The target is a DinB family protein from Flavobacterium.

Target sequence: MKEIDELINQLEANIEFENLTDLTISKVAVGWHIDHSLKVLNGVIAVLKNSNPEEYKKKFNLMKELIFLLGFIPRGKAKAPKAVRSFEIITKEDLLSQVATAKKSSTEIQNLNSKSFFKHPHFNDLNLKETLYFLKLHTKHHLKIIDDIKKGSK

Starting nanobody, numbered sequentially along the chain: QLQLVETGGGLVKPGGSLRLSCVVSGFSYIDFALAWVRQAPGKELEWVSSIGDQGFDIYYEDSVKGRFTISTDNAKNTLYLQMSSLKPEDTAVYYCARSYYGDGGYSYWGQGTQVTVSS

Predicted structure:
Amino acid sequence: MKEIDELINQLEANIEFENLTDLTISKVAVGWHIDHSLKVLNGVIAVLKNSNPEEYKKKFNLMKELIFLLGFIPRGKAKAPKAVRSFEIITKEDLLSQVATAKKSSTEIQNLNSKSFFKHPHFNDLNLKETLYFLKLHTKHHLKIIDDIKKGSK
Amino acid sequence: QLQLVETGGGLVKPGGSLRLSCVVSGFSYIDFALAWVRQAPGKELEWVSSIGDQGFDIYYEDSVKGRFTISTDNAKNTLYLQMSSLKPEDTAVYYCARSYYGDGGYSYWGQGTQVTVSS
């Protein structure tokens, strides 16, 4: 809970750098990483809140166990011989609105059933505790990329 | 060995509908985006729509908003583009694409499927 709140604050603090880029690190600007992180966070919490705990299916998933043990999401290494960039307009106002939603969402998850769940596309069903850990790993992953972009720009 | 195979293209009259499918196979990294990209005759590649692998961050190019719907079926490893209210301007080869780490740069394409909108 408190750790998710701290990560949201870190995303918010980076909004001023939204247009910063370093193509050797990421093909999108800092603002995209913030937008993506907040959309995943807000979307996942909404799914948790609306899940039926009786439908949760615990299932062994080797990839999940390895990533959760490792404690961070590895970055991909495939090279792009030719790329088409998406061209989304992401405004500071949109980012701040999502931050406000995320802060409210964070306070709303404290009373959820332990078997409230998020059906992860790669890890199968994640219960409440596992989902919060995933959100931590996912948000930290993008914050690290943001930090690397910021370092490369100076 | 990532493979992307597009199907569902064809000839359709203006105002018609088509559903494009893309089966994604091979090993995939976590936290990526899938996209539809198109190339009209004599034009450069144009991004159409994208969706993050968790299904929450969905984006559309302005000219297709309200007419096209991107979605995924994770159980079948399939990306969809439901196209409606098709216009002659939508005539293109449509490619399924994937980014790295959800970074918005789309580097893997299939062979494409032709969509032709004509009277």

All structures and outcomes here are computed predictions of the binding interface, not measurements.

## Variant 1: F56K

In the binder's CDR2, F56 rests against target V40, G43, V44, V47 and F118. Following F56K, the complex shows impaired predicted binding. The variant cannot be placed on the target with confidence, probably because a charged lysine is a poor match for this hydrophobic patch. The starting design remains the incumbent.

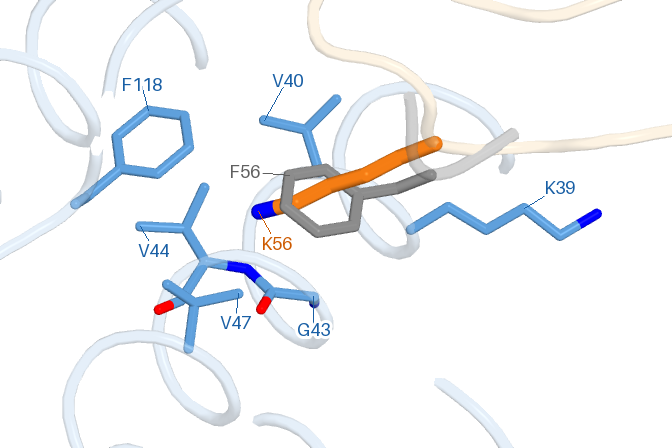
F56K laid onto the earlier pose, with the old side chain gray, the new one orange, and target K39, V40, G43, V44, V47 and F118 blue. The close-ups each come from a single predicted structure, whose polar contacts are dashed; the discussion ignores those that don't recur across predictions.

## Variant 2: D57S and Y101N

D57 in CDR2 hydrogen-bonds to target H36 and touches K39, while Y101 in CDR3 lies against target R75 and H141 and bonds to the G76 backbone. Bearing D57S and Y101N, the binder is predicted to bind more strongly and becomes the incumbent.

Both smaller residues keep their hydrogen-bond partners, and binder Y29 gains a bond to the target P74 backbone. Less bulk may let the loops settle better, though this variant cannot separate the two mutations.

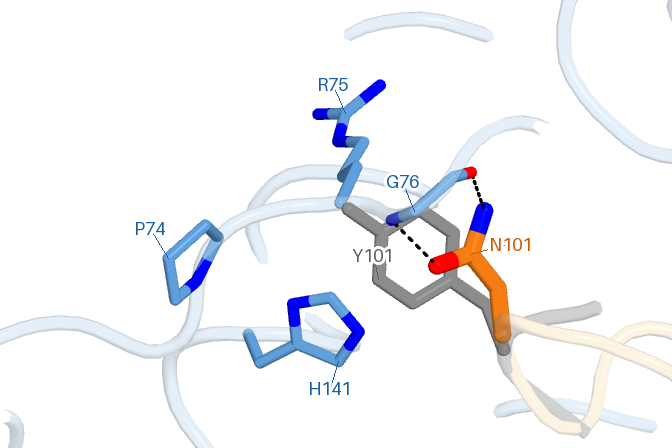
Y101N beside target P74, R75, G76 and H141.

## Variant 3: D103R

D103 in CDR3 only grazes target S26, K27, V28, W32 and H33. D103R, when placed in the incumbent, shifts predicted binding very unfavorably and is dropped. No reliable pose emerges. A long, positive side chain may fit badly near target K27, where a short acid is electrostatically comfortable.

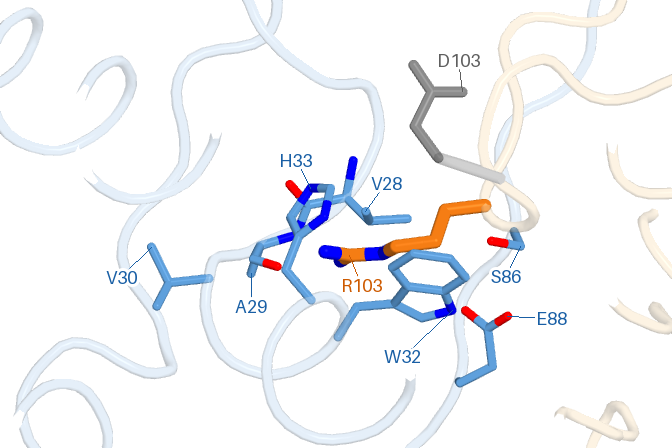
D103R laid onto the earlier pose, with target V28, W32, H33, S86 and E88.

## Variant 4: D53I and Y100W

D53 in CDR2 hydrogen-bonds to target H122, and Y100 in CDR3 leans on target A78. Should the binder carry D53I and Y100W, its affinity is expected to fall sharply, so neither is kept.

The binding pose becomes uncertain. Isoleucine cannot supply the side-chain hydrogen bond and tryptophan needs more room, so either or both could be responsible.

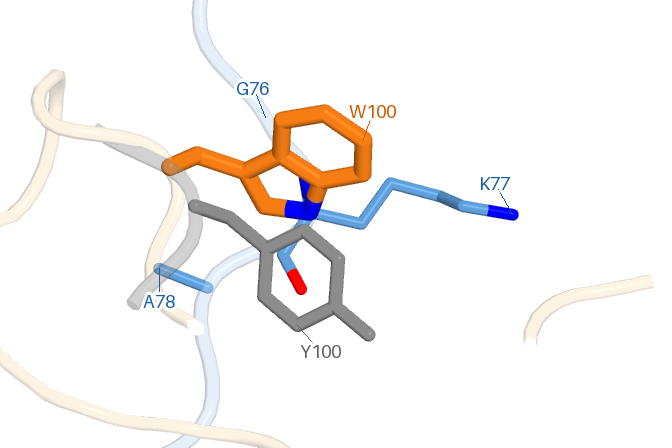
Y100W beside target G76, K77 and A78.

## Variant 5: S50T

S50 in CDR2 makes marginal contact with target E88. When S50T is applied, modelled binding persists essentially unchanged, and the incumbent keeps serine. T50 just brushes target S86, with small gains and losses in packing elsewhere. There seems to be room for an extra methyl group but little for it to do.

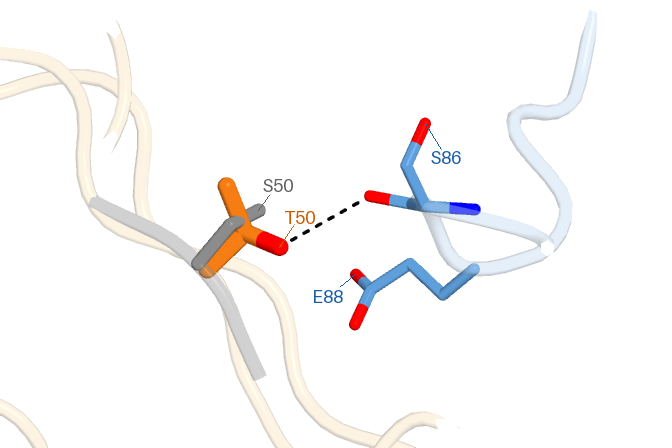
S50T near target S86 and E88.

## Variant 6: F56M and S57T

Binder F56 covers the patch around target V40, V44 and F118, and its neighbor S57 bonds to target H36. Once F56M and S57T are made, the predicted interaction is severely undermined, and the incumbent stands.

The new contacts cannot be assigned reliably. Flexible methionine may replace the flat ring poorly, or branched threonine may crowd target H36.

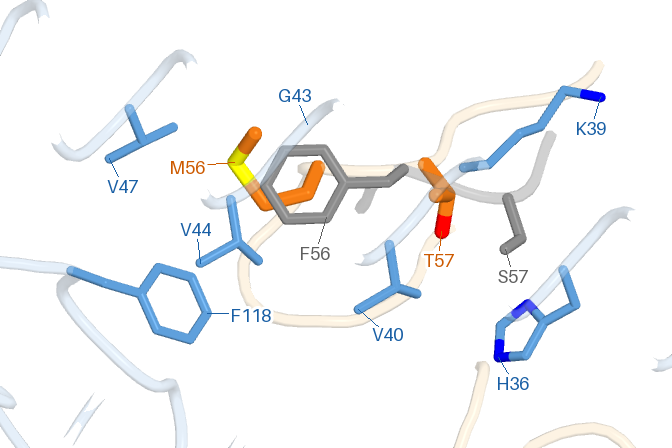
F56M and S57T with target H36, K39, V40, G43, V44, V47 and F118.

## Variant 7: F56S and Y59P

In CDR2, F56 occupies its hydrophobic patch, while Y59 contacts target W32 and E88 and hydrogen-bonds to D35. Following F56S and Y59P, the complex shows greatly impaired computed binding, and the pair is discarded.

No dependable pose is found. Both aromatic rings are removed, and proline may also distort the backbone, but the share of each mutation is unknown.

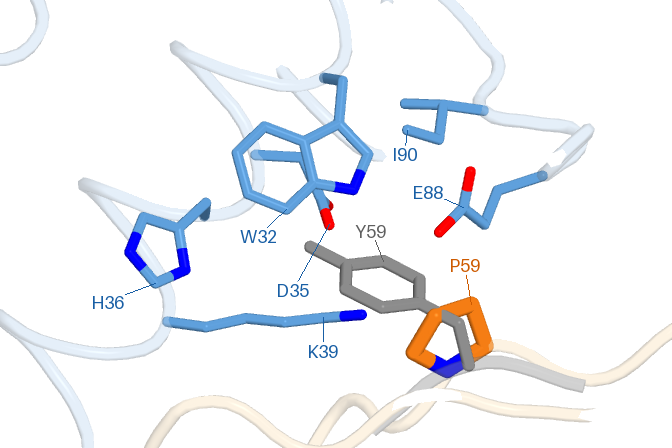
Y59P laid onto the earlier pose, with target W32, D35, H36, K39, E88 and I90.

## Variant 8: S28L

S28 in CDR1 scarcely reaches target M63. Bearing S28L, the binder is predicted to bind more strongly, and the mutation joins the incumbent.

L28 lies against target H122. Farther away, binder Y106 gains a backbone hydrogen bond with target K82 and contact with V84, while a few packing contacts disappear, including binder I30 with target M63. Leucine plausibly buries surface that serine is too short to cover, although the distant adjustments may also contribute.

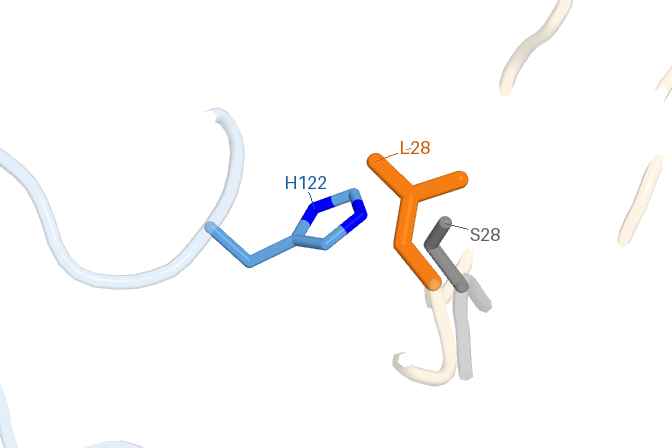
S28L beside target H122.

## Variant 9: D103R

In the incumbent that now carries L28, D103 lightly contacts target S26, K27 and V28. D103R, placed in this background, shifts modelled binding very unfavorably and is again dropped. The pose is once more unresolved. The repeat suggests that the trouble lies with arginine's size or charge here, whether position 28 holds serine or leucine.

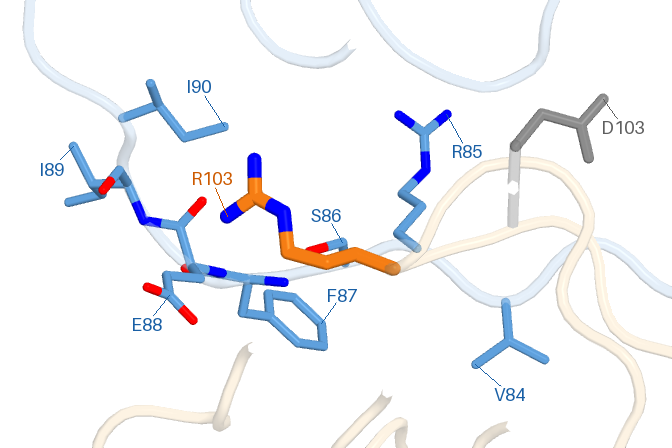
D103R laid onto the earlier pose, with target residues V84 through I90.

## Variant 10: Y59F

Binder Y59 sets its ring against target W32 and E88 and hydrogen-bonds to D35. Should the binder carry Y59F, its predicted affinity falls steeply, so tyrosine stays.

F59 retains the contacts with target W32 and E88 but has no bond to D35. Since the mutation removes only the hydroxyl, its bond to the target carboxylate is the likely source of the difference.

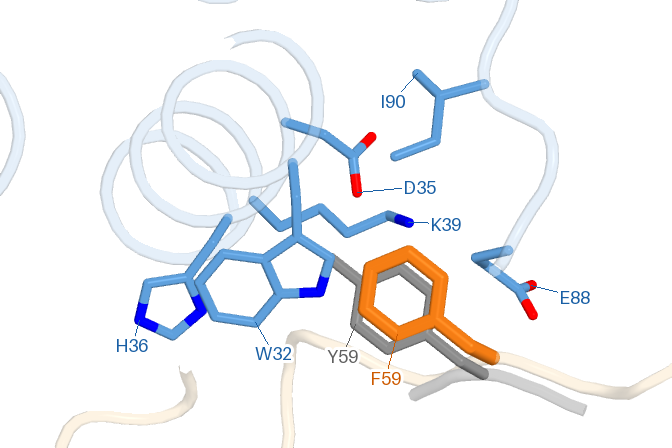
Y59F among target W32, D35, H36, K39, E88 and I90.

## Variant 11: Y59T

The same tyrosine, spanning target W32, D35 and E88, now becomes threonine. When Y59T is applied, binding is expected to weaken greatly, and the incumbent is unchanged.

Of those partners, T59 keeps only target E88. Threonine has a hydroxyl too, but apparently holds it too close to the backbone to reach target D35, and it offers no ring to W32.

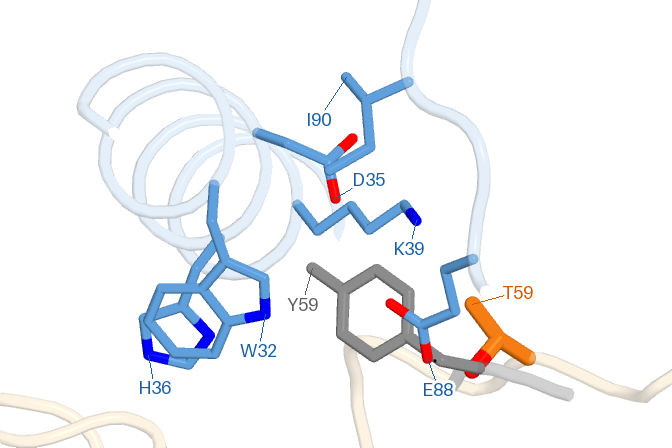
Y59T among target W32, D35, H36, K39, E88 and I90.

## Variant 12: A33R

A33 in CDR1 has no consistent contact with the target. Once A33R is made, the predicted interaction is strengthened, and this variant becomes the incumbent.

R33 reaches target W32. Binder W47 picks up target E88 as binder K65 and Y60 lose it, and binder Y59 adds target I90. Arginine's length and flat, charged tip suit an aromatic partner, which may explain the gain.

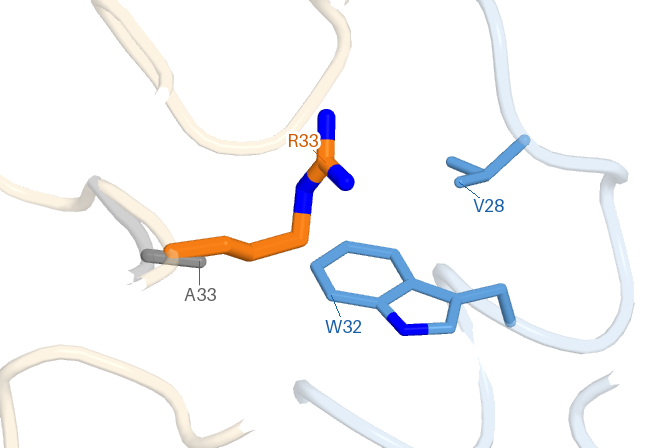
A33R beside target V28 and W32.

## Variant 13: N101Y

Binder N101 hydrogen-bonds to the target G76 backbone, and N101Y restores the starting residue. Placed in the incumbent, it shifts predicted binding very unfavorably, so asparagine stays.

Y101 now sits against target W32, H36 and H142 without the G76 bond. Binder R33, Y100 and D103 lose their contacts with target W32, A78 and S26, respectively. The ring seems to compete with R33 and disturb CDR3. This supports a contribution from Y101N in variant 2, albeit in a different background.

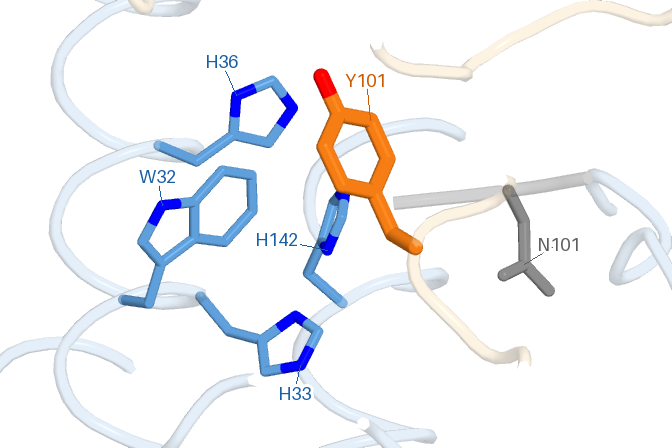
N101Y, with the old binder laid onto the new pose, near target W32, H33, H36 and H142.

## Variant 14: N101L

Leucine, similar in shape but nonpolar, replaces the asparagine that bonds to target G76. Following N101L, the complex shows strongly impaired predicted binding, and the mutation is set aside.

Like tyrosine, L101 moves onto target W32, H36 and H142, with loss of the G76 bond and the same neighboring contacts. Hydrophobic side chains here appear to gain packing at the cost of a better arrangement.

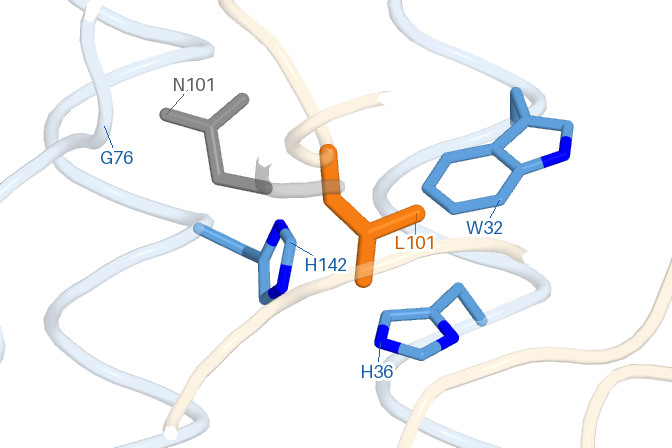
N101L with target W32, H36, G76 and H142.

## Variant 15: Y100D

Binder Y100 lies along the target loop at G76 and A78. Bearing Y100D, the binder is predicted to bind less strongly, and the incumbent holds.

D100 touches target G76 but not A78, and binder D103 loses target I145. A new salt bridge between binder R33 and target E88 does not appear to make up for the surface the ring covered.

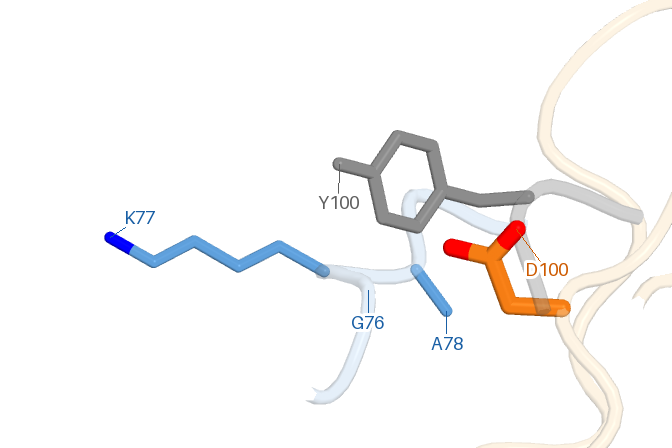
Y100D beside target G76, K77 and A78.

## Variant 16: S107G

S107 in CDR3 hydrogen-bonds to the backbone of target A78 and K79. Should the binder carry S107G, its affinity is expected to fall, so serine is retained.

G107 merely skims target K79 and P81, and binder Y100 slips off target G76. Losing the hydroxyl probably releases a tether between the loops, and glycine's flexibility may add to the cost.

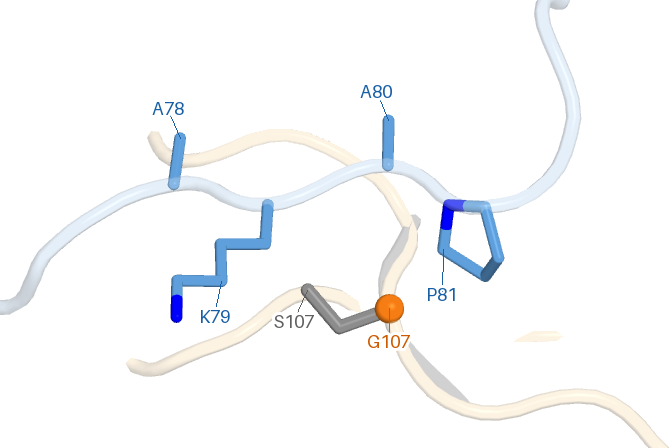
S107G beside target A78, K79, A80 and P81.

## Variant 17: Q54W

Q54 in CDR2 sits loosely among target H36, V40, P121, F134 and H138. When Q54W is applied, computed binding weakens greatly, and glutamine is kept.

W54 presses against target V40, F118, H120, P121 and F134 and hydrogen-bonds to H120. However, binder D53 loses its bond to target H122, and binder L45 and Y59 part from target V84 and I90. The bulky ring may shift the binder enough to outweigh its own added contacts.

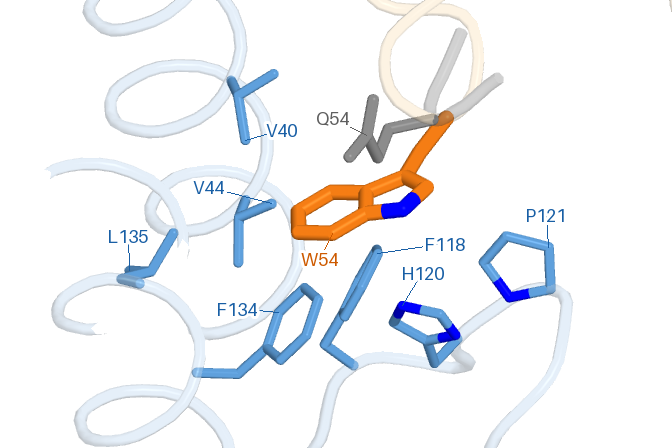
Q54W among target V40, V44, F118, H120, P121, F134 and L135.

## Variant 18: S50F and S57A

Binder S50 is just within reach of target E88, and S57 hydrogen-bonds to target H36. Once S50F and S57A are made, the modelled interaction is severely undermined, and neither is carried forward.

The prediction yields no trustworthy pose. Phenylalanine may overfill a space that tolerates threonine, and alanine lacks the hydroxyl for target H36, but neither effect is isolated.

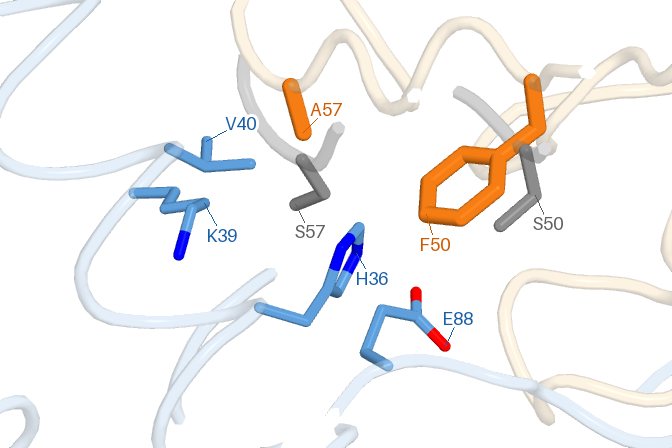
S50F and S57A with target H36, K39, V40 and E88.

## Final design and what the target favors

The best design overall is variant 12, which carries S28L, A33R, D57S and Y101N. Its predicted binding is far better than that of the start, and its interface is modelled with confidence.

Final sequence: QLQLVETGGGLVKPGGSLRLSCVVSGFLYIDFRLAWVRQAPGKELEWVSSIGDQGFSIYYEDSVKGRFTISTDNAKNTLYLQMSSLKPEDTAVYYCARSYNGDGGYSYWGQGTQVTVSS

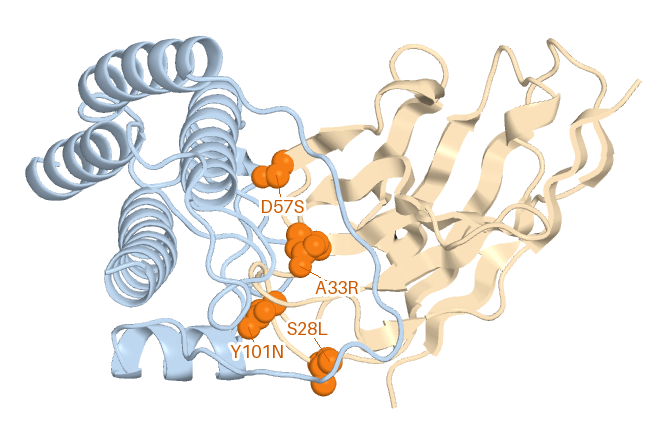
The final complex, with the target pale blue, the binder pale orange and the side chains that differ from the start as orange spheres.

The predictions favor aromatic anchors in CDR2: phenylalanine at 56 for the hydrophobic patch around target V40, V44, V47 and F118, and tyrosine at 59, with its ring on target W32 and its hydroxyl at D35. In CDR1 they favor arginine at 33, also against target W32, and leucine over serine at 28, although L28 is not among the final model's main contacts. Serine at 57 bonds to target H36 but is never varied alone.

In CDR3, the predictions favor small polar side chains that bond to the target's loop backbone, N101 to G76 and S107 to A78 and K79. They also prefer tyrosine to aspartate at 100, and aspartate to arginine at 103.

Other contacts appear in the final model without being tested singly. Binder D31 bonds to target H36, H138 and H142, and binder D53 to target H122, while framework V37, L45, W47 and W109 cover the target loop from P81 to E88.

The predictions disfavor lysine at 56, loss of the tyrosine hydroxyl or ring at 59, hydrophobic residues at 101, glycine at 107 and tryptophan at 54. Added bulk appears to help where it reaches free target surface, and to hurt where it displaces existing hydrogen bonds.